The target is a type II toxin-antitoxin HicB family antitoxin from Hyphomicrobiales, possibly a single domain: MDYPIVIAPLSEDDGGGYVALAPDLLGCMSDGETPGEAAVAIQRAIEEWIDLAKRRGMDVPAPGSASKRQAAEKATLLKELRAVATSIDAVEARVDAVERMVREIEEKIEHVGAWERFAVLAGVPAARETVRDKHPS

The starting binder is a nanobody, numbered sequentially rather than by an antibody scheme: QVQLQESGGGLVQPGGSLRLSCAASGFFFQFAFFRWYRQAPGEEREFVAFIRGSRDKTNYADSVKGRFTISRDNGKNTLYLQMNSLKPEDTAVYFCVAPLPLLPPSWGQGTQVTVSS

A model of the two together, with the target as the first chain:
Amino acid sequence: MDYPIVIAPLSEDDGGGYVALAPDLLGCMSDGETPGEAAVAIQRAIEEWIDLAKRRGMDVPAPGSASKRQAAEKATLLKELRAVATSIDAVEARVDAVERMVREIEEKIEHVGAWERFAVLAGVPAARETVRDKHPS
Amino acid sequence: QVQLQESGGGLVQPGGSLRLSCAASGFFFQFAFFRWYRQAPGEEREFVAFIRGSRDKTNYADSVKGRFTISRDNGKNTLYLQMNSLKPEDTAVYFCVAPLPLLPPSWGQGTQVTVSS
Repeated sequence: MDYPIVIAPLSEDDGGGYVALAPDLLGCMSDGETPGEAAVAIQRAIEEWIDLAKRRGMDVPAPGSASKRQAAEKATLLKELRAVATSIDAVEARVDAVERMVREIEEKIEHVGAWERFAVLAGVPAARETVRDKHPS
Repeated sequence: QVQLQESGGGLVQPGGSLRLSCAASGFFFQFAFFRWYRQAPGEEREFVAFIRGSRDKTNYADSVKGRFTISRDNGKNTLYLQMNSLKPEDTAVYFCVAPLPLLPPSWGQGTQVTVSS
């Protein structure tokens, strides 16, 4: 059964030429100066990778298994992101409630200050120092 | 799980030498490609060297050619960077990375190299 391969050019920083890799076999990579050379090199690397895995008693991934694994990992990540988003929504609701309470307290403080200024100007005894007036809305 | 861990950094005088190590696990080391990068404070990560293929094909940034040597020991699953004739300009955090297909690149945490009098 043939393993799918990917061949791509390498940048000048990577020394040029071409990389070949077998996505189903973790870390199974090879290279060549041309795409054809890279294609030949990766077939040998696949054989060596599988032989080493068998000698170490490791399972050999089936052809096509990387795409299935990647899809499963993406699904798991999406599930985890949804859980985080739900938690964030709950925190945001609590923050909104706190912000509303703070605004209510601030309005009460402003209103009390206006009454204290009114009482001084109207000649009612006040226990407070003179404050610049701002009328509450 | 793919893991990379750098070590061997330190303080050294200009003209001195250091050897950095990068221990790798979670994949078959001998088939993978490896790179060293470095990052000075306030700068982007800069390519230093790579090693690839069964014949250990290497390449280096112009700034380090002739002074740095990348190598690996497949028996120890360890990548090395031998740094000779160090200059103050080589001061940076050095990272090893193994770009694995269909996975995000695996980076180590880095090791600090400081070259000063």

The target site combines a helical face (Glu48, Trp49, Leu52), hydrophobic strand residues (Val19, Leu21, Met29) and an acidic rim (Asp13, Asp14, Asp31, Glu33). All structures and outcomes here are predicted, and none is measured. Every edit is to the binder, and each mutant is compared with the parent sequence, the best design so far.

## Mutant 1

Binder Phe27 in CDR1 and Leu100 in CDR3 both rest on target Leu26. What does Phe27Trp/Leu100Pro do?

Result: It ranks worse. Trp27 reaches target Trp49, Leu52, Arg56 and Met58, but Pro100 finds no lasting partner. Proline may also distort CDR3, though either edit could be responsible.

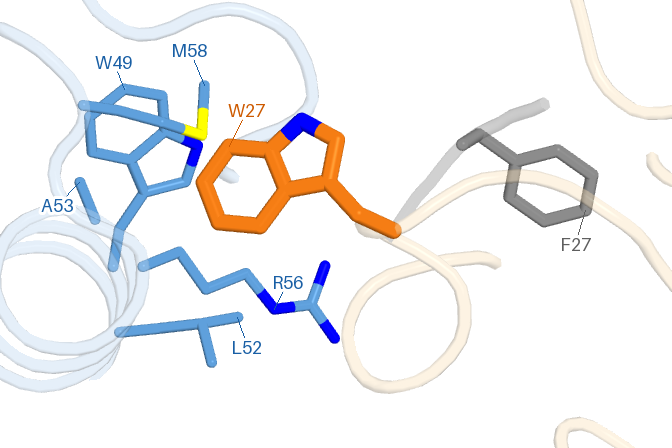
Phe27Trp near target Trp49 and Arg56, with the old binder overlaid on the new pose (old side chain gray, new orange, target blue). Each close-up shows one of several predicted models, with close polar atoms joined by dashes; the text follows the consensus of the predictions, so the two can differ.

## Mutant 2

In CDR3, Pro101 touches target Leu21, and Leu102 touches target Pro23. How does Pro101Tyr/Leu102Phe fare?

Result: The calculation favors it, and it becomes the parent sequence. Both contacts persist, while Tyr101 adds target Met29 and Phe102 adds target Leu26. The rings probably cover more hydrophobic surface.

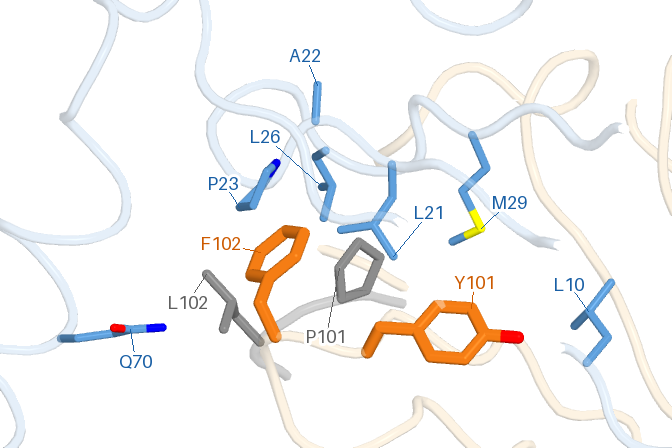
Pro101Tyr/Leu102Phe beside target Leu21, Pro23, Leu26 and Met29.

## Mutant 3

Phe33 in CDR1 lies against target Val19, Met29 and Ser30, while Gly53 in CDR2 grazes target Asp31. What follows from Phe33Val/Gly53Arg?

Result: The pair is computed to be unfavorable. Arg53 forms a salt bridge with target Glu48, but Val33 keeps only Met29. Lost packing may outweigh the new charge pair.

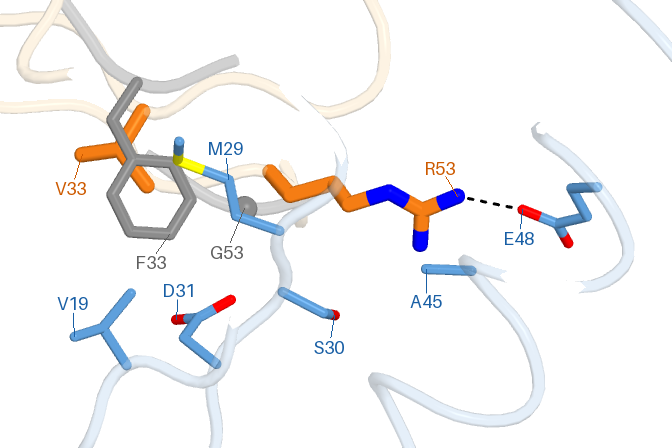
Phe33Val/Gly53Arg with target Val19, Met29, Ser30 and Glu48.

## Mutant 4

In CDR1, Gly26 brushes target Leu26, and Phe28 nestles among target Trp49, Leu52, Ala53 and Met58. Where does Gly26Ala/Phe28Arg rank?

Result: Far below the parent sequence. No reliable binding arrangement emerges, so new contacts cannot be read. Placing a charge in a hydrophobic patch is a plausible cause.

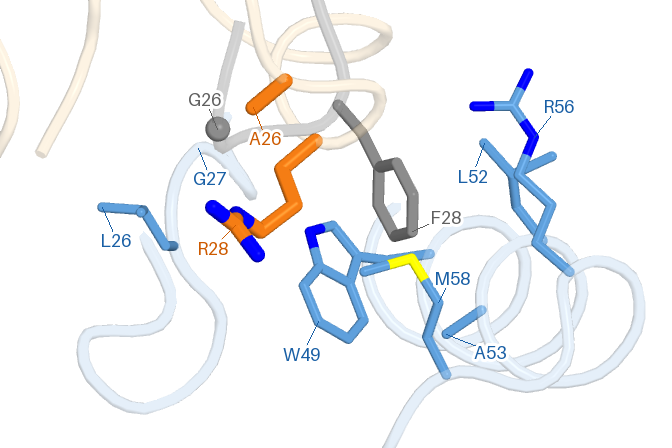
Gly26Ala/Phe28Arg with target Leu26, Trp49, Leu52 and Met58.

## Mutant 5

Phe33 covers target Val19, Met29 and Ser30. Lys57 in CDR2 pairs with target Glu33 and hydrogen-bonds to the target's Gly15 backbone. What about Phe33Ile/Lys57His?

Result: This is predicted to be very damaging. Ile33 retains Val19 and Met29, but His57 holds neither of lysine's partners, and nearby backbone hydrogen bonds disappear. Histidine, shorter and mostly neutral, probably suits the acidic rim poorly.

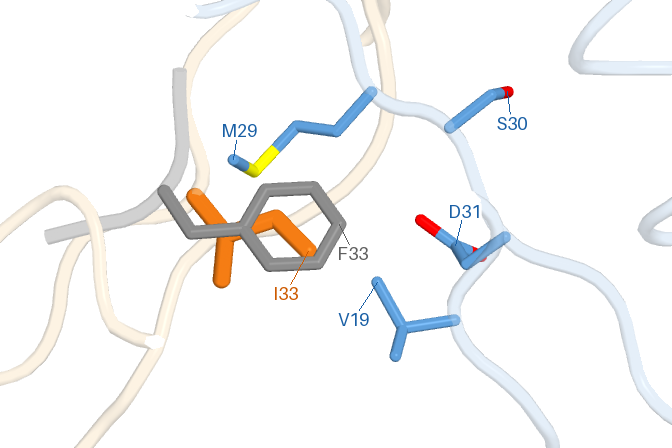
Phe33Ile beside target Val19, Met29 and Ser30.

## Mutant 6

Phe27 rests on target Leu26, and Asn59 hydrogen-bonds to the backbone of target Glu12 and Asp13. How does Phe27Tyr/Asn59Asp compare?

Result: It is disfavored by the calculation. Tyr27 shifts to target Trp49 and Met58. Asp59 loses the hydrogen bonds and sits near target Glu33, where like charges presumably repel.

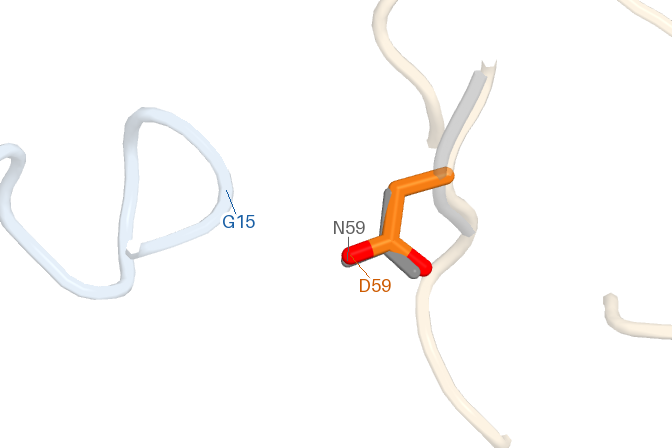
Asn59Asp near target Gly15, with the old binder overlaid on the new pose.

## Mutant 7

Phe33 still lies on target Val19, Met29 and Ser30, while Pro99 in CDR3 only skims that methionine. What does Phe33Trp/Pro99Asn bring?

Result: The mutant ranks better, and both edits are carried forward. Trp33 spans target Leu10, Asp14, Val19 and Met29, and binder Leu100 gains target Gly27 and Met29. Asn99 remains peripheral. The larger ring plausibly bridges strand and loop, though removing proline may also help.

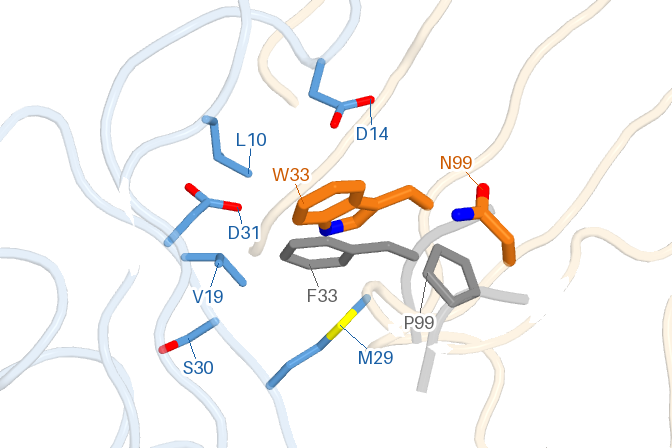
Phe33Trp/Pro99Asn with target Leu10, Asp14, Val19 and Met29.

## Mutant 8

Phe28 now contacts target Trp49, Leu52, Ala53, Arg56 and Met58, and its CDR1 neighbor Phe31 meets target Ala45, Glu48 and Trp49. What is the effect of Phe28Pro/Phe31Tyr?

Result: The calculation strongly disfavors it. Pro28 makes no persistent contact, and Tyr31 lies on target Gly27 instead. Both positions leave the helix, which likely explains the drop.

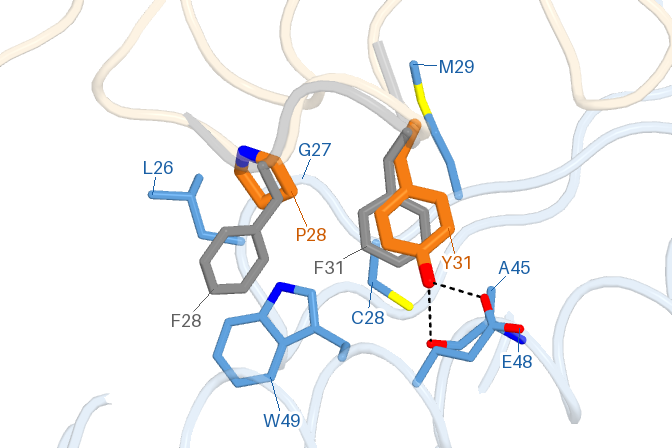
Phe28Pro/Phe31Tyr with target Gly27, Ala45, Glu48 and Trp49.

## Mutant 9

Phe28 occupies the patch around target Trp49. Arg35 in CDR1 forms a salt bridge with target Asp14 and a hydrogen bond to the target's Asp13 backbone. How does Phe28Ala/Arg35Lys fare?

Result: It ranks far worse. Ala28 merely grazes target Gly27, and Lys35 keeps only the salt bridge. A methyl group probably cannot fill the ring's place, though the lost hydrogen bond may contribute.

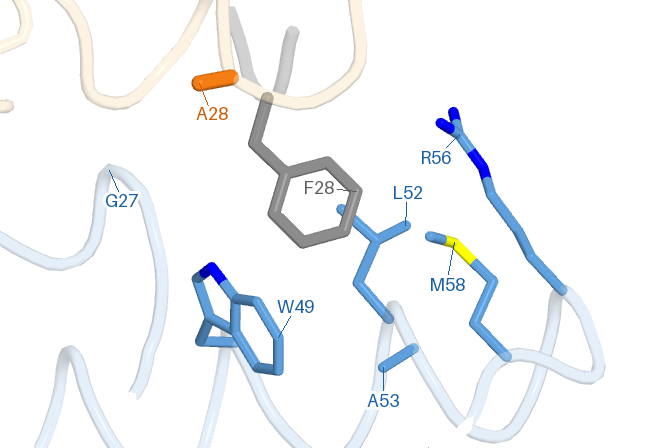
Phe28Ala with target Gly27, Trp49, Leu52 and Met58.

## Mutant 10

Phe27 now just brushes target Arg56, as Gly53 does target Asp31. What comes of Phe27Trp/Gly53Asn?

Result: The combination is computed to be unfavorable. Asn53 hydrogen-bonds to the target's Met29 backbone, and Trp27 covers target Trp49, Leu52, Arg56 and Met58. However, binder Phe28 loses target Leu52, Ala53 and Arg56, suggesting that the two rings compete for one patch.

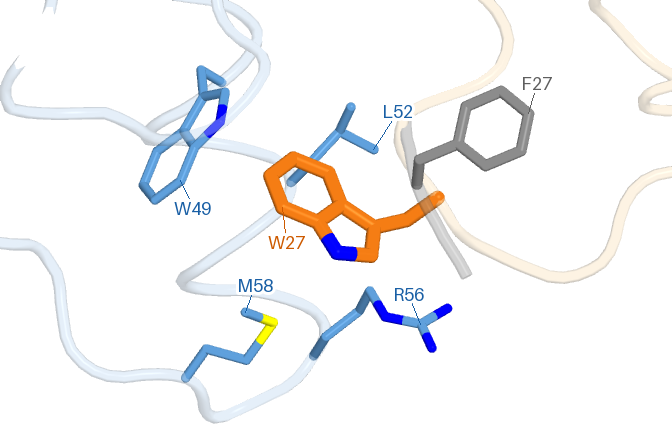
Phe27Trp against target Trp49, Leu52, Arg56 and Met58, with the old binder overlaid on the new pose.

## Mutant 11

Phe50 in CDR2 leans on target Asp14, and Leu103 in CDR3 lightly touches target Leu26. Where does Phe50Lys/Leu103Val land?

Result: It is predicted to be highly damaging. Val103 loses contact. Lys50 pairs with Asp14 and bonds to the target's Asp13 backbone, but binder Arg35 loses its own bond there. The lysine may simply displace an existing partner.

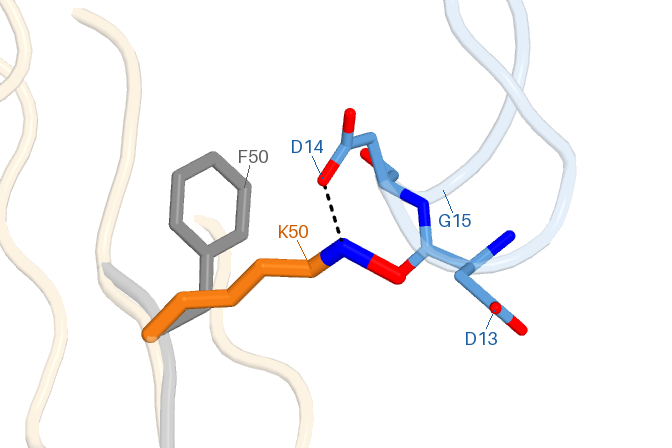
Phe50Lys near target Asp13 and Asp14, with the old binder overlaid on the new pose.

## Mutant 12

Ala32 in CDR1 skims target Met29, and Phe50 meets target Asp14. What does Ala32Trp/Phe50Tyr do?

Result: The mutant ranks much worse. Trp32 gains nothing, while Tyr50 adds target Gly15. Binder Trp33 loses Asp14, and Arg35 loses its backbone hydrogen bond, so the added bulk may disturb its neighbors.

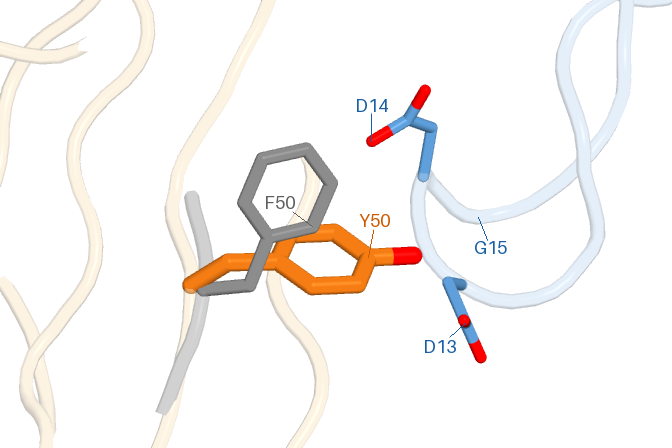
Phe50Tyr beside target Asp13, Asp14 and Gly15.

## Mutant 13

Phe27 lies at the edge of target Arg56, and Phe102 now sits on target Leu21. How does Phe27Glu/Phe102Trp compare?

Result: The calculation disfavors it. Glu27 forms a salt bridge with Arg56, but binder Phe28 loses that arginine and target Ala53. Trp102 only grazes target Leu21 and Leu26. Again, a new charge pair seems not to repay lost packing.

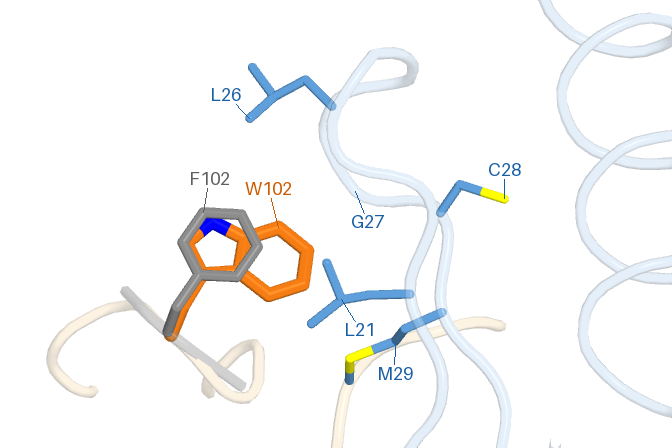
Phe102Trp near target Leu21 and Leu26.

## Mutant 14

Asn99 makes marginal contact with target Met29, while Phe102 rests on target Leu21. What follows from Asn99His/Phe102Gly?

Result: This is predicted to be advantageous and becomes the parent sequence. His99 stays marginal, and Gly102 has no stable partner, so contacts do not explain the gain. The ring at 102 appears dispensable in this setting.

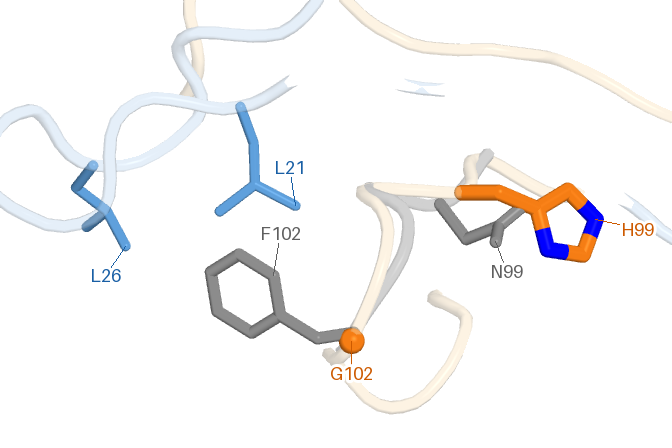
Asn99His/Phe102Gly near target Leu21 and Leu26.

## Mutant 15

Arg35 holds target Asp13 and Asp14. Arg52 in CDR2 pairs with target Asp31 and hydrogen-bonds to the backbone of target Asp14 and Gly16. What about Arg35Lys/Arg52His?

Result: It is computed to be strongly unfavorable. Lys35 keeps its salt bridge but loses the Asp13 bond. His52 still touches Asp31 but loses the salt bridge and the Gly16 bond. Arginine's ability to combine charge with several hydrogen bonds probably matters here.

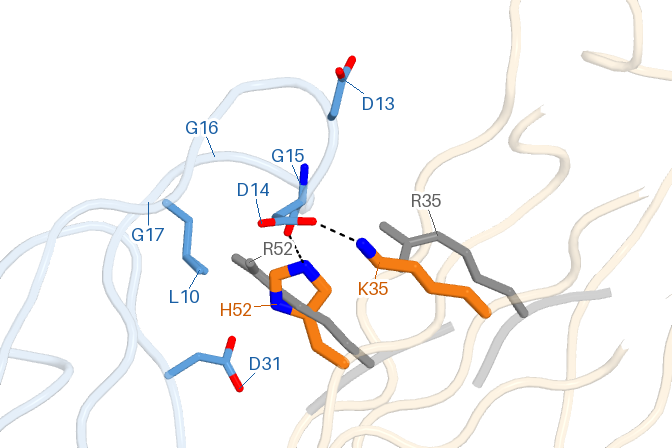
Arg35Lys/Arg52His with target Asp13, Asp14, Gly16 and Asp31.

## Mutant 16

Neither Arg55 nor Asp56 in CDR2 has a regular partner on the target. What is the effect of Arg55Lys/Asp56Gly?

Result: The pair is predicted to be tolerated, ranking about level, and the parent sequence stays. Neither new residue engages the target, which probably explains why so little changes.

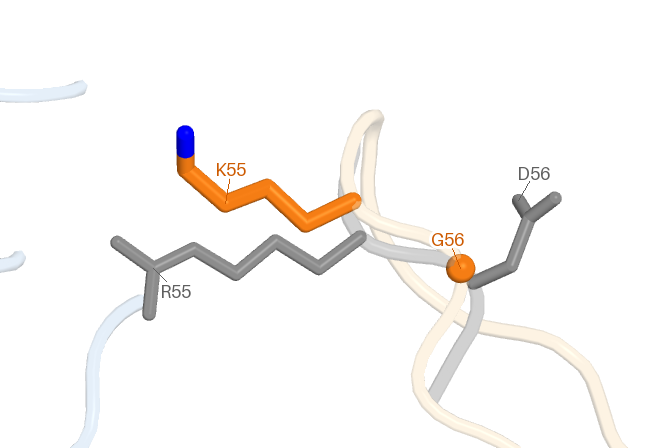
Arg55Lys/Asp56Gly, with no target residue close enough to draw.

## What the target wants

The best design is mutant 14, which carries Phe33Trp/Pro99His/Pro101Tyr/Leu102Gly relative to the start: QVQLQESGGGLVQPGGSLRLSCAASGFFFQFAWFRWYRQAPGEEREFVAFIRGSRDKTNYADSVKGRFTISRDNGKNTLYLQMNSLKPEDTAVYFCVAHLYGLPPSWGQGTQVTVSS

It ranks far better than the starting nanobody, and its predicted interface is moderately confident.

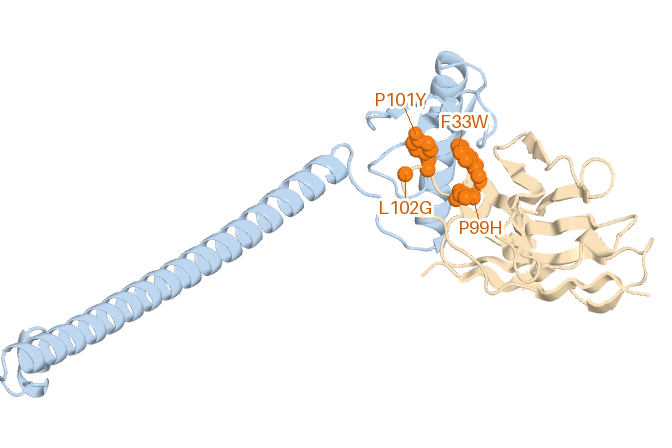
The final complex, with the target pale blue, the binder pale orange and side chains that differ from the start as orange spheres.

Because edits came in pairs, the role of each position is an inference. The predictions favor binder Phe28 and Phe31 on the helix around target Trp49. Over the strands they favor large aromatics, binder Trp33 and Tyr101, with Leu100 alongside. At the acidic rim they favor long, positive hydrogen-bond donors, binder Arg35, Arg52 and Lys57, with Phe50 resting on target Asp14. Binder positions 55, 56 and 102 appear to need no direct contact.

The predictions argue against removing the ring at binder position 28, shrinking 33, shortening the basic side chains or placing an acid at 59. They also discourage new contacts that displace a neighbor's, as tryptophan at 27 and lysine at 50 appear to do.